# Nanobody swaps against cellular retinol-binding protein type II

The target is cellular retinol-binding protein type II: MPADFNGTWEMLSNDNFEDVMKALDIDFATRKIAVHLKQTKVIVQNGDKFETKTLSTFRNYEVNFVIGEEFDEQTKGLDNRTVKTLVKWDGDKLVCVQKGEKENRGWKQWIEGDLLHLEIHCQDKVCHQVFKKKN

The starting nanobody, numbered sequentially rather than by an antibody scheme: QVQLQESGGGLVQAGGSLRLSCAASGSIDSLAMIGWYRQAPGKEREQVAGITFGGIPAYADSVKGRFTISRDNDTVYLQMNSLKPEDTAVYYCAALRYEDLFKVNGMSYWGQGTQVTVSS

Modelled complex:
């Protein structure tokens, strides 16, 4: 049974987000504000089709994808790049590669109980976010 | 809009202190952060310090422990202690609007700059 990401997920922690933002060339002022933003993820999963929203006080971000189908992603509200994004299953984890200017860019996402874990990486920097399911 | 007016620059010997001021006017409620950038001759502009509307300070590693940023109403101050020749630069007050978070490379408004020169 594949992992069930459906639901609304509220951020509990956001470790090392600034280092990943520095690797993405995000400006000093934006980084210093952004490390304090509380985020909510809303995920609708239907088989291999995902509709995702990341919500915060200052911006919302939507990305929709189908497992195994590469697409052009506009990273609006982070570093504002276009990357070629591919999401695959690795066991019960989602693993994403974002090909573009920055090396080793992507993320991993998985469930442990009522916690959603998200690792975001770029170059040699890794950010770890934890969200809790809200019902 | 927002206007930023710097003051307090000048010439000081190494080890000395200066205090910069930035008076902000206009639509200041729209600002998420006011801060200081600097640019030395032949170098790229770099961040120095910033303070959020709620009063939370942030510093570049190169000035941590020597510089202190503070805000009193519409005026932001940068207290610069233990100055080094490497701190010589034009210092710019800059502000970032909430609506420009993640949409703009850098800050939303810039002052004209004030020269700081640290002699050895």
């Amino acid at each position: 049974m594949p992992a069930d990401f459906n639901g609304t997920w509220e951020m509990l922690s956001n470790d090392n987000f600034e280092d990943v933002m520095k690797a993405l060339d995000i400006d000093f002022a934006t980084r210093k504000i952004a490390v304090h933003l509380k985020q909510t993820k809303v995920i609708v999963q239907n088989g291999d089709k995902f509709e995702t929203k990341t919500l915060s006080t200052f911006r919302n971000y939507e990305v929709n994808f189908v497992i195994g189908e590469e697409f052009d992603e506009q990273t609006k509200g982070l570093d504002n790049r276009t990357v070629k994004t591919l999401v695959k299953w690795d066991g019960d984890k989602l693993v994403c590669v974002q090909k573009g200017e920055k090396e080793n860019r992507g993320w991993k996402q998985w469930i442990e109980g009522d916690l959603l874990h998200l690792e975001i990486h770029c170059q040699d920097k890794v950010c770890h976010q934890v969200f809790k399911k809200k019902n | 809009q927002v206007q930023l007016q710097e003051s307090g620059g000048g010439l000081v010997q190494a080890g000395g202190s200066l205090r910069l001021s930035c008076a902000a006017s206009g639509s200041i409620d729209s600002l998420a952060m006011i801060g200081w950038y600097r640019q030395a001759p032949g170098k790229e502009r770099e961040q120095v310090a910033g303070i959020t509307f709620g009063g939370i300070p942030a510093y570049a590693d190169s000035v941590k422990g020597r510089f202190t940023i503070s805000r009193d109403n519409d005026t932001v101050y940068l207290q610069m202690n233990s100055l080094k020749p490497e701190d010589t630069a034009v210092y710019y007050c800059a502000a970032l609007r909430y609506e420009d978070l993640f949409k703009v490379n850098g800050m939303s408004y810039w002052g004209q700059g004030t020269q700081v020169t640290v002699s050895s």

All structures and effects of sequence changes here are computed predictions, not measurements.

## CDR3 and position 52 of CDR2

The first variant swaps T to S at position 52, L to K at position 96 and Y to R at position 98. Taken together, these appear to favor binding strongly, and all three carry forward. Binder L96 rested against target A29, whereas K96 makes a salt bridge to target D27 and a hydrogen bond to T30. Binder S52 picks up target I33, and R98 lies against target F58 as the tyrosine did. The new charge pair is a plausible contributor, but the whole pose shifts, so no single swap gets the credit.

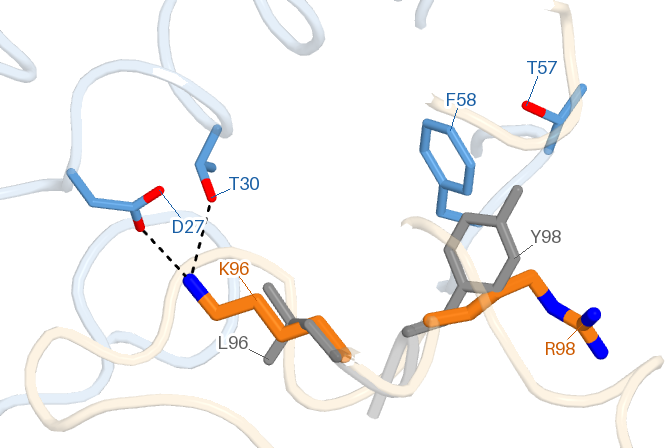
L to K at position 96 and Y to R at position 98 near target D27, T30 and F58, with the old binder overlaid on the new pose (old side chains gray, new orange, target blue). In every panel, a dashed line is a polar contact in that particular model; only those that persist from model to model count as bonds in the text.

With L to F at position 101, the binder is expected to bind more tightly. The residue gives up a backbone hydrogen bond to target T30, but still packs against T30 and F58 and adds I33. The larger ring probably fills this mostly nonpolar patch better. F101 stays.

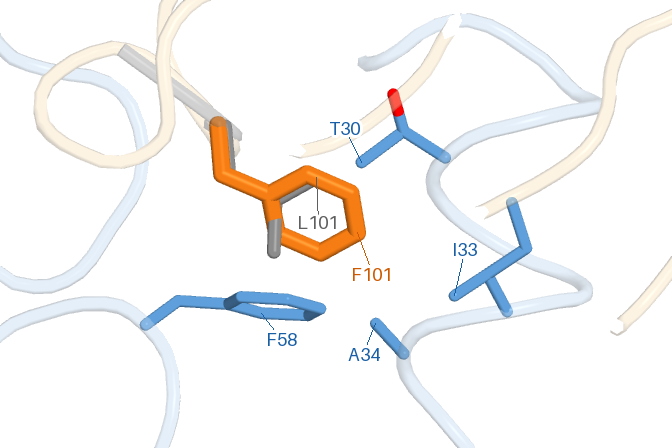
L to F at position 101, beside target T30, I33, A34 and F58.

With F to Y at position 101, the binder's predicted hold loosens. Tyrosine keeps the same packing partners and even hydrogen-bonds to the backbone of target T30, while binder F102 loses target F17. Burying a hydroxyl may cost more than that bond repays, and F101 is retained.

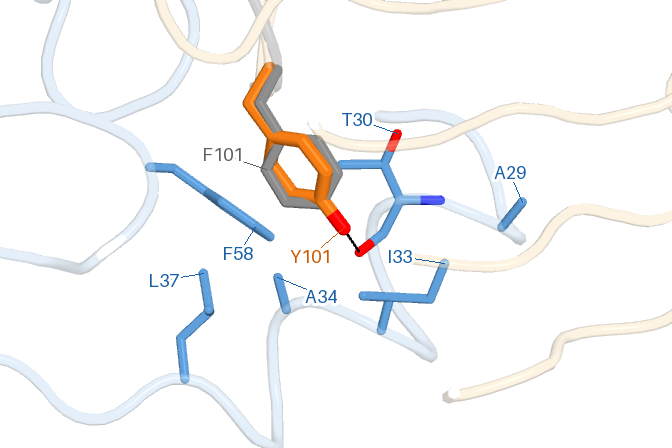
F to Y at position 101, among target T30, I33, L37 and F58.

The next variant pairs S to T at position 52 with F to Y at position 101, and is predicted to fall far short of the best design so far. Binder S52 and F101 both touched target I33, but this variant cannot be placed reliably, so there are no new contacts to read. Since the tyrosine alone does less harm, threonine's extra methyl seems to add to the loss.

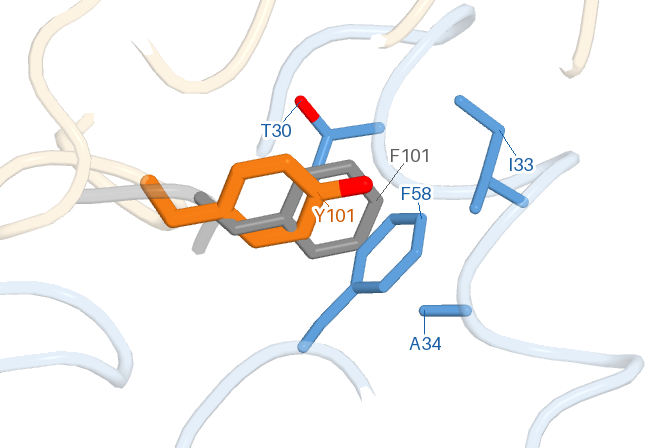
F to Y at position 101, with target T30, I33, A34 and F58.

According to the model, R to F at position 98 with F to W at position 102 decreases binding, and neither is kept. Position 98 stays against target F58. Binder W102 occupies much the same hydrophobic pocket as F102, including target F17, M21, I26 and L78, and trades L37 for G77. Such similar contacts leave the drop unexplained.

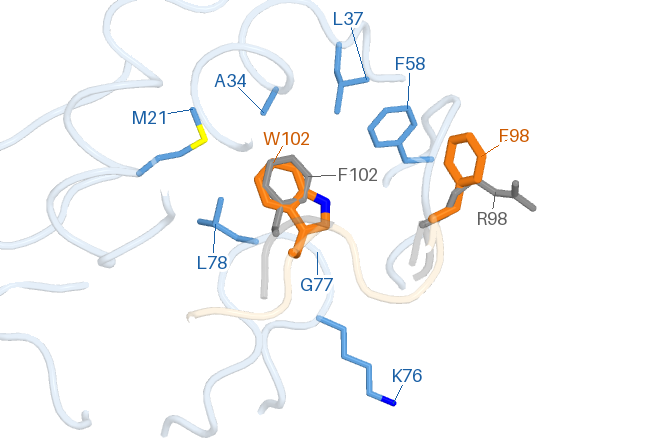
R to F at position 98 and F to W at position 102, near target M21, A34, F58 and L78.

## The end of CDR2 and the later CDR3 positions

Taken on its own, Y to F at position 59 appears to be binding-neutral. Either ring only grazes target F28, so the hydroxyl probably does little for the interface. The binder keeps Y59.

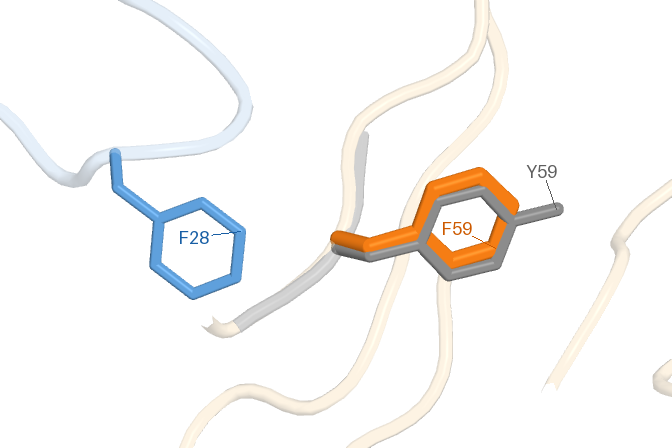
Y to F at position 59, next to target F28.

With F to L at position 102 and M to F at position 107, tighter binding is expected, and this becomes the best design so far. The contacts don't show why. Binder F102 reached target F17, M21, I26, T30, A34, L37 and L78, and leucine retains only L78. Binder M107 had no consistent partner, and F107 merely brushes target D27 and T30. Touching more residues evidently need not give a better prediction.

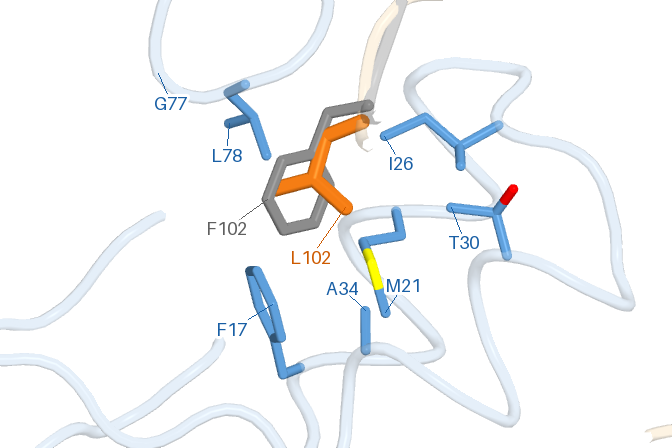
F to L at position 102, with target F17, M21, I26 and L78.

With P to T at position 57, the modelled hold on the target is about the same. Neither residue makes a lasting contact, and although binder F101 gains target L37, no clear benefit follows. P57 remains.

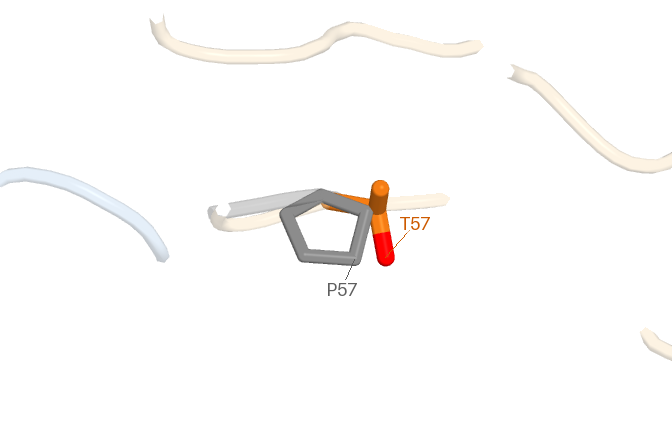
P to T at position 57, with no target residue near enough to draw.

Swapping Y to I at position 59, K to N at position 96 and F to R at position 107 is predicted to underperform the best design so far by a wide margin. Binder I59 still only skims target F28. Binder N96 loses both of lysine's links, to target D27 and T30, while R107 forms its own salt bridge to D27. That suggests a bridge from elsewhere cannot replace the lysine, though the three effects are not separated. The variant is dropped.

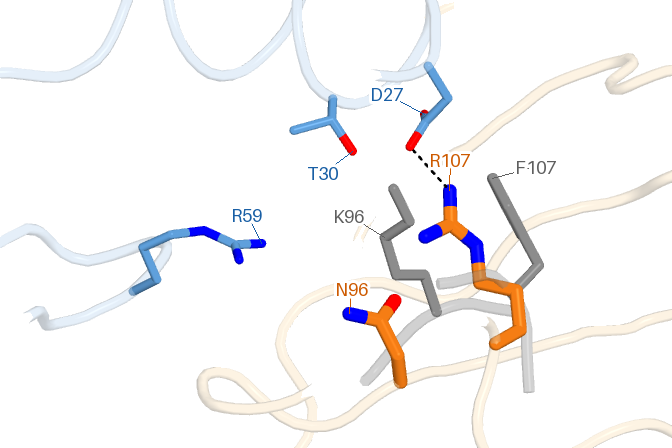
K to N at position 96 and F to R at position 107, near target D27, T30 and R59.

The model has S to L at position 52 plus Y to W at position 59 sharply decreasing binding, so both are discarded. Binder L52 adds target F58 to serine's contact with I33, W59 remains at the fringe of target F28, and binder A58 loses target K32. The added bulk may keep CDR2 from settling against the target helix.

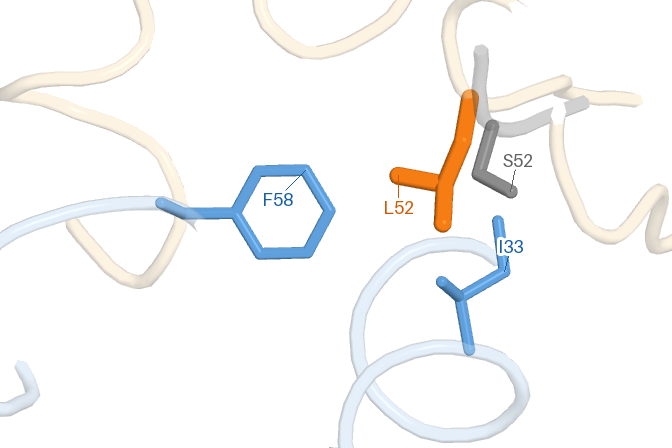
S to L at position 52, beside target I33 and F58.

## The three CDRs around the target's helix and loops

As a pair, G to D at position 55 and V to P at position 104 appear to favor binding, and both join the best design so far. Position 55 has no stable contact before or after. Binder V104 touched target D79, and P104 also reaches D25 and I26. Elsewhere, binder S52 gains target F58 and binder F101 gains target L37. Proline may hold CDR3 in a shape that spans two target loops, although D55 could contribute indirectly.

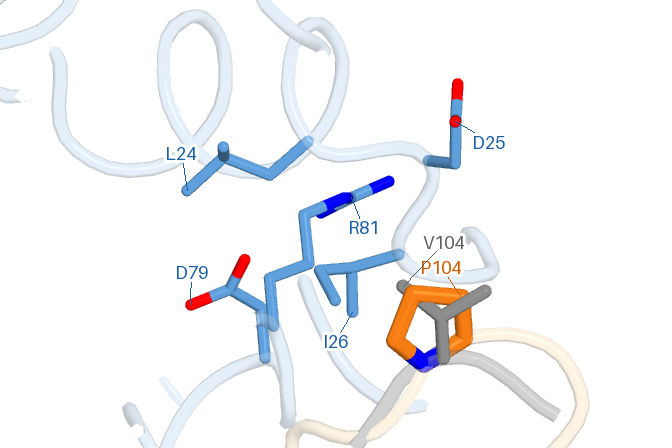
V to P at position 104, near target D25, I26 and D79.

With A to M at position 32 and M to N at position 33, the binder is expected to bind less tightly, and CDR1 stays as it was. Position 32 meets target F58 either way. Binder M33 covered target A29, T30 and I33, while the shorter, polar asparagine reaches only I33. Binder S52 and E99 also lose target F58 and R59, respectively. Thinner coverage of the helix or crowding by M32 could be responsible.

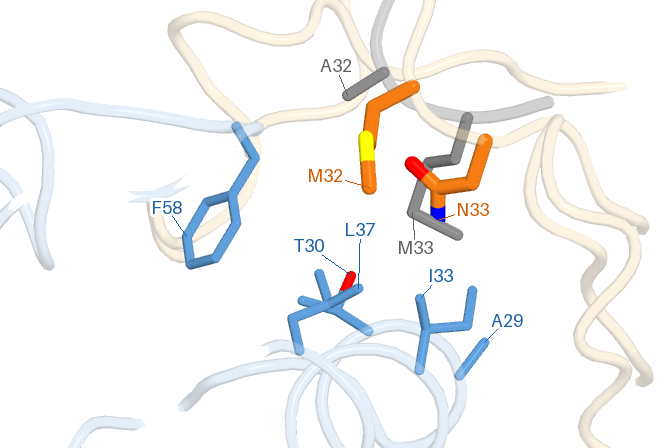
A to M at position 32 and M to N at position 33, with target A29, T30, I33 and F58.

With L to A at position 102 and F to W at position 107, the computed grip loosens, and neither swap is kept. Alanine still touches target L78, and W107 turns a glancing contact with target D27 into packing and a hydrogen bond. These contacts don't account for the loss, though alanine does offer less nonpolar surface to bury.

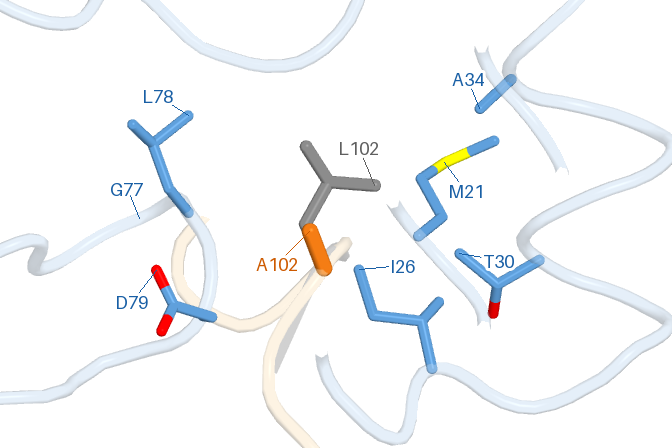
L to A at position 102, with target M21, I26, T30 and L78.

Against the best design so far, S to N at position 52 with P to I at position 104 is predicted to do worse, and is set aside. Binder N52 keeps target I33 and F58. Binder I104 holds target D25 and I26 but lets go of D79, and binder E99 loses target R59. This fits proline helping to span both loops, without clearing the asparagine of blame.

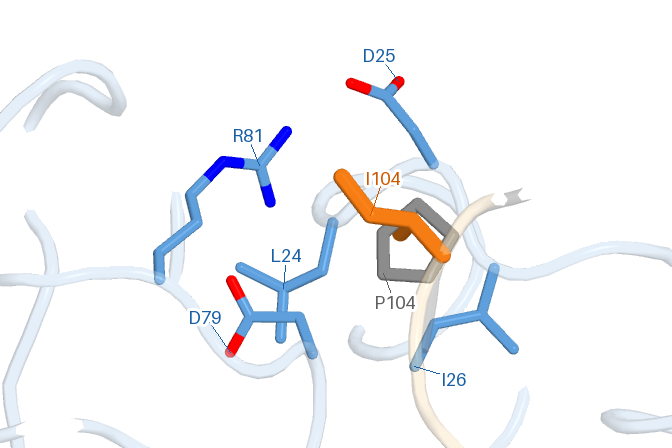
P to I at position 104, near target D25, I26 and D79.

In the model, F to Q at both positions 53 and 101 greatly decreases binding, so the phenylalanines stay. Position 53 loses only a faint contact with target F58. Binder F101 covered target T30, I33, A34, L37 and F58, and glutamine keeps just F58. Binder A32 and S52 also come away from target F58, and I56 from target H36. A polar amide at 101 seems a poor match for this greasy patch and is the likelier cause.

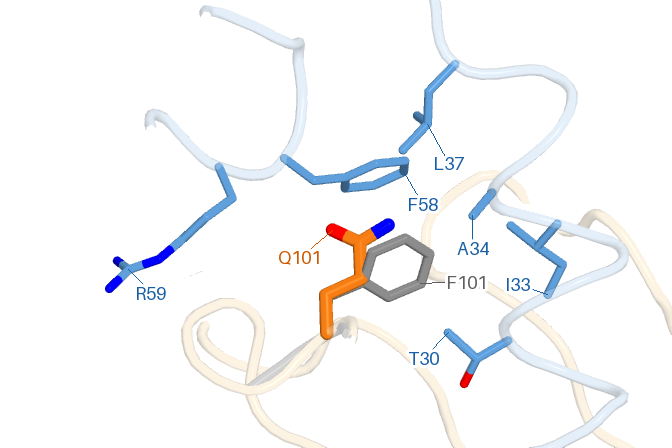
F to Q at position 101, among target T30, I33, A34, L37 and F58.

Together, K to L at position 96 and L to F at position 102 appear to disfavor binding and are not carried forward. Binder F102 regains most of its earlier pocket, but L96 cannot form the salt bridge to target D27 or the hydrogen bond to T30. Binder Q47 loses its hydrogen bond and packing with target D27 too. Losing this polar cluster is a plausible cause, though F102 may carry its own cost.

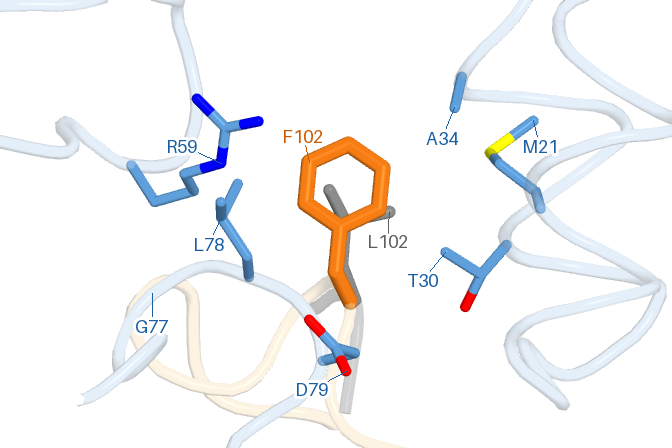
L to F at position 102, with target M21, T30, A34 and L78.

With A to L at position 32, S to G at position 52 and I to V at position 56, the binder is expected to bind far less tightly, and the variant is dropped. Binder L32 still meets target F58, but G52 loses F58 and hardly reaches I33, and V56 gives up target I33 and H36. Binder M33 also loses target T30. Trimming two CDR2 side chains probably leaves the helix poorly covered, despite some contacts gained elsewhere.

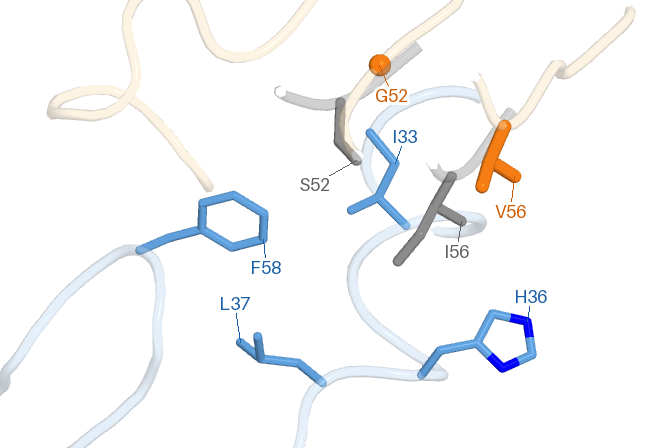
S to G at position 52 and I to V at position 56, near target I33, H36, L37 and F58.

## The interface as a whole

The best design overall is the variant that added D55 and P104, which also carries S52, K96, R98, F101, L102 and F107. It has a confidently modelled interface and is predicted to bind far better than the start.

Its sequence is: QVQLQESGGGLVQAGGSLRLSCAASGSIDSLAMIGWYRQAPGKEREQVAGISFGDIPAYADSVKGRFTISRDNDTVYLQMNSLKPEDTAVYYCAAKRREDFLKPNGFSYWGQGTQVTVSS

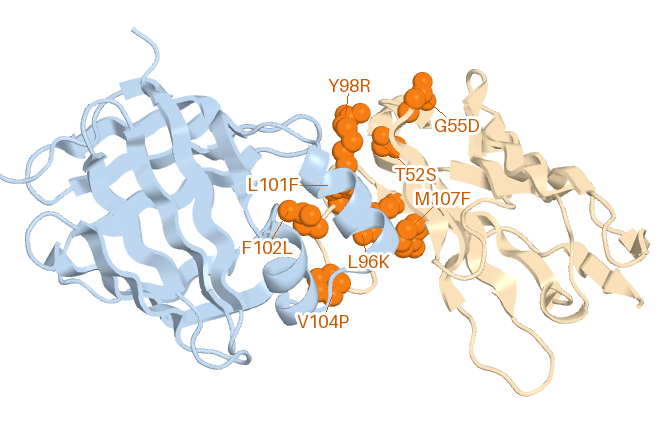
The final complex, with the target pale blue, the binder pale orange and side chains that differ from the start as orange spheres.

The predictions favor a polar anchor beside a broad nonpolar contact. The anchor is lysine at binder position 96, paired with target D27 and T30 and supported by framework Q47. The nonpolar contact centers on phenylalanine at 101, against target T30, I33, A34, L37 and F58. This is the best-isolated preference, since single swaps put it ahead of both leucine and tyrosine.

The other preferences come from combined swaps and are less certain. They favor binder M33 and I56 along the target helix, a small serine at 52, leucine at 102 against target L78 (together with F107), and proline at 104 between the target loops carrying D25 and D79. The single swaps at binder positions 57 and 59 make little difference.

The predictions argue against removing the charge at 96, putting polar groups at 101, shortening the side chains at 33 and 56, or making 52 larger or smaller. They also caution against trusting an extra hydrogen bond or a fuller pocket, since variants with either can still be predicted to bind less well.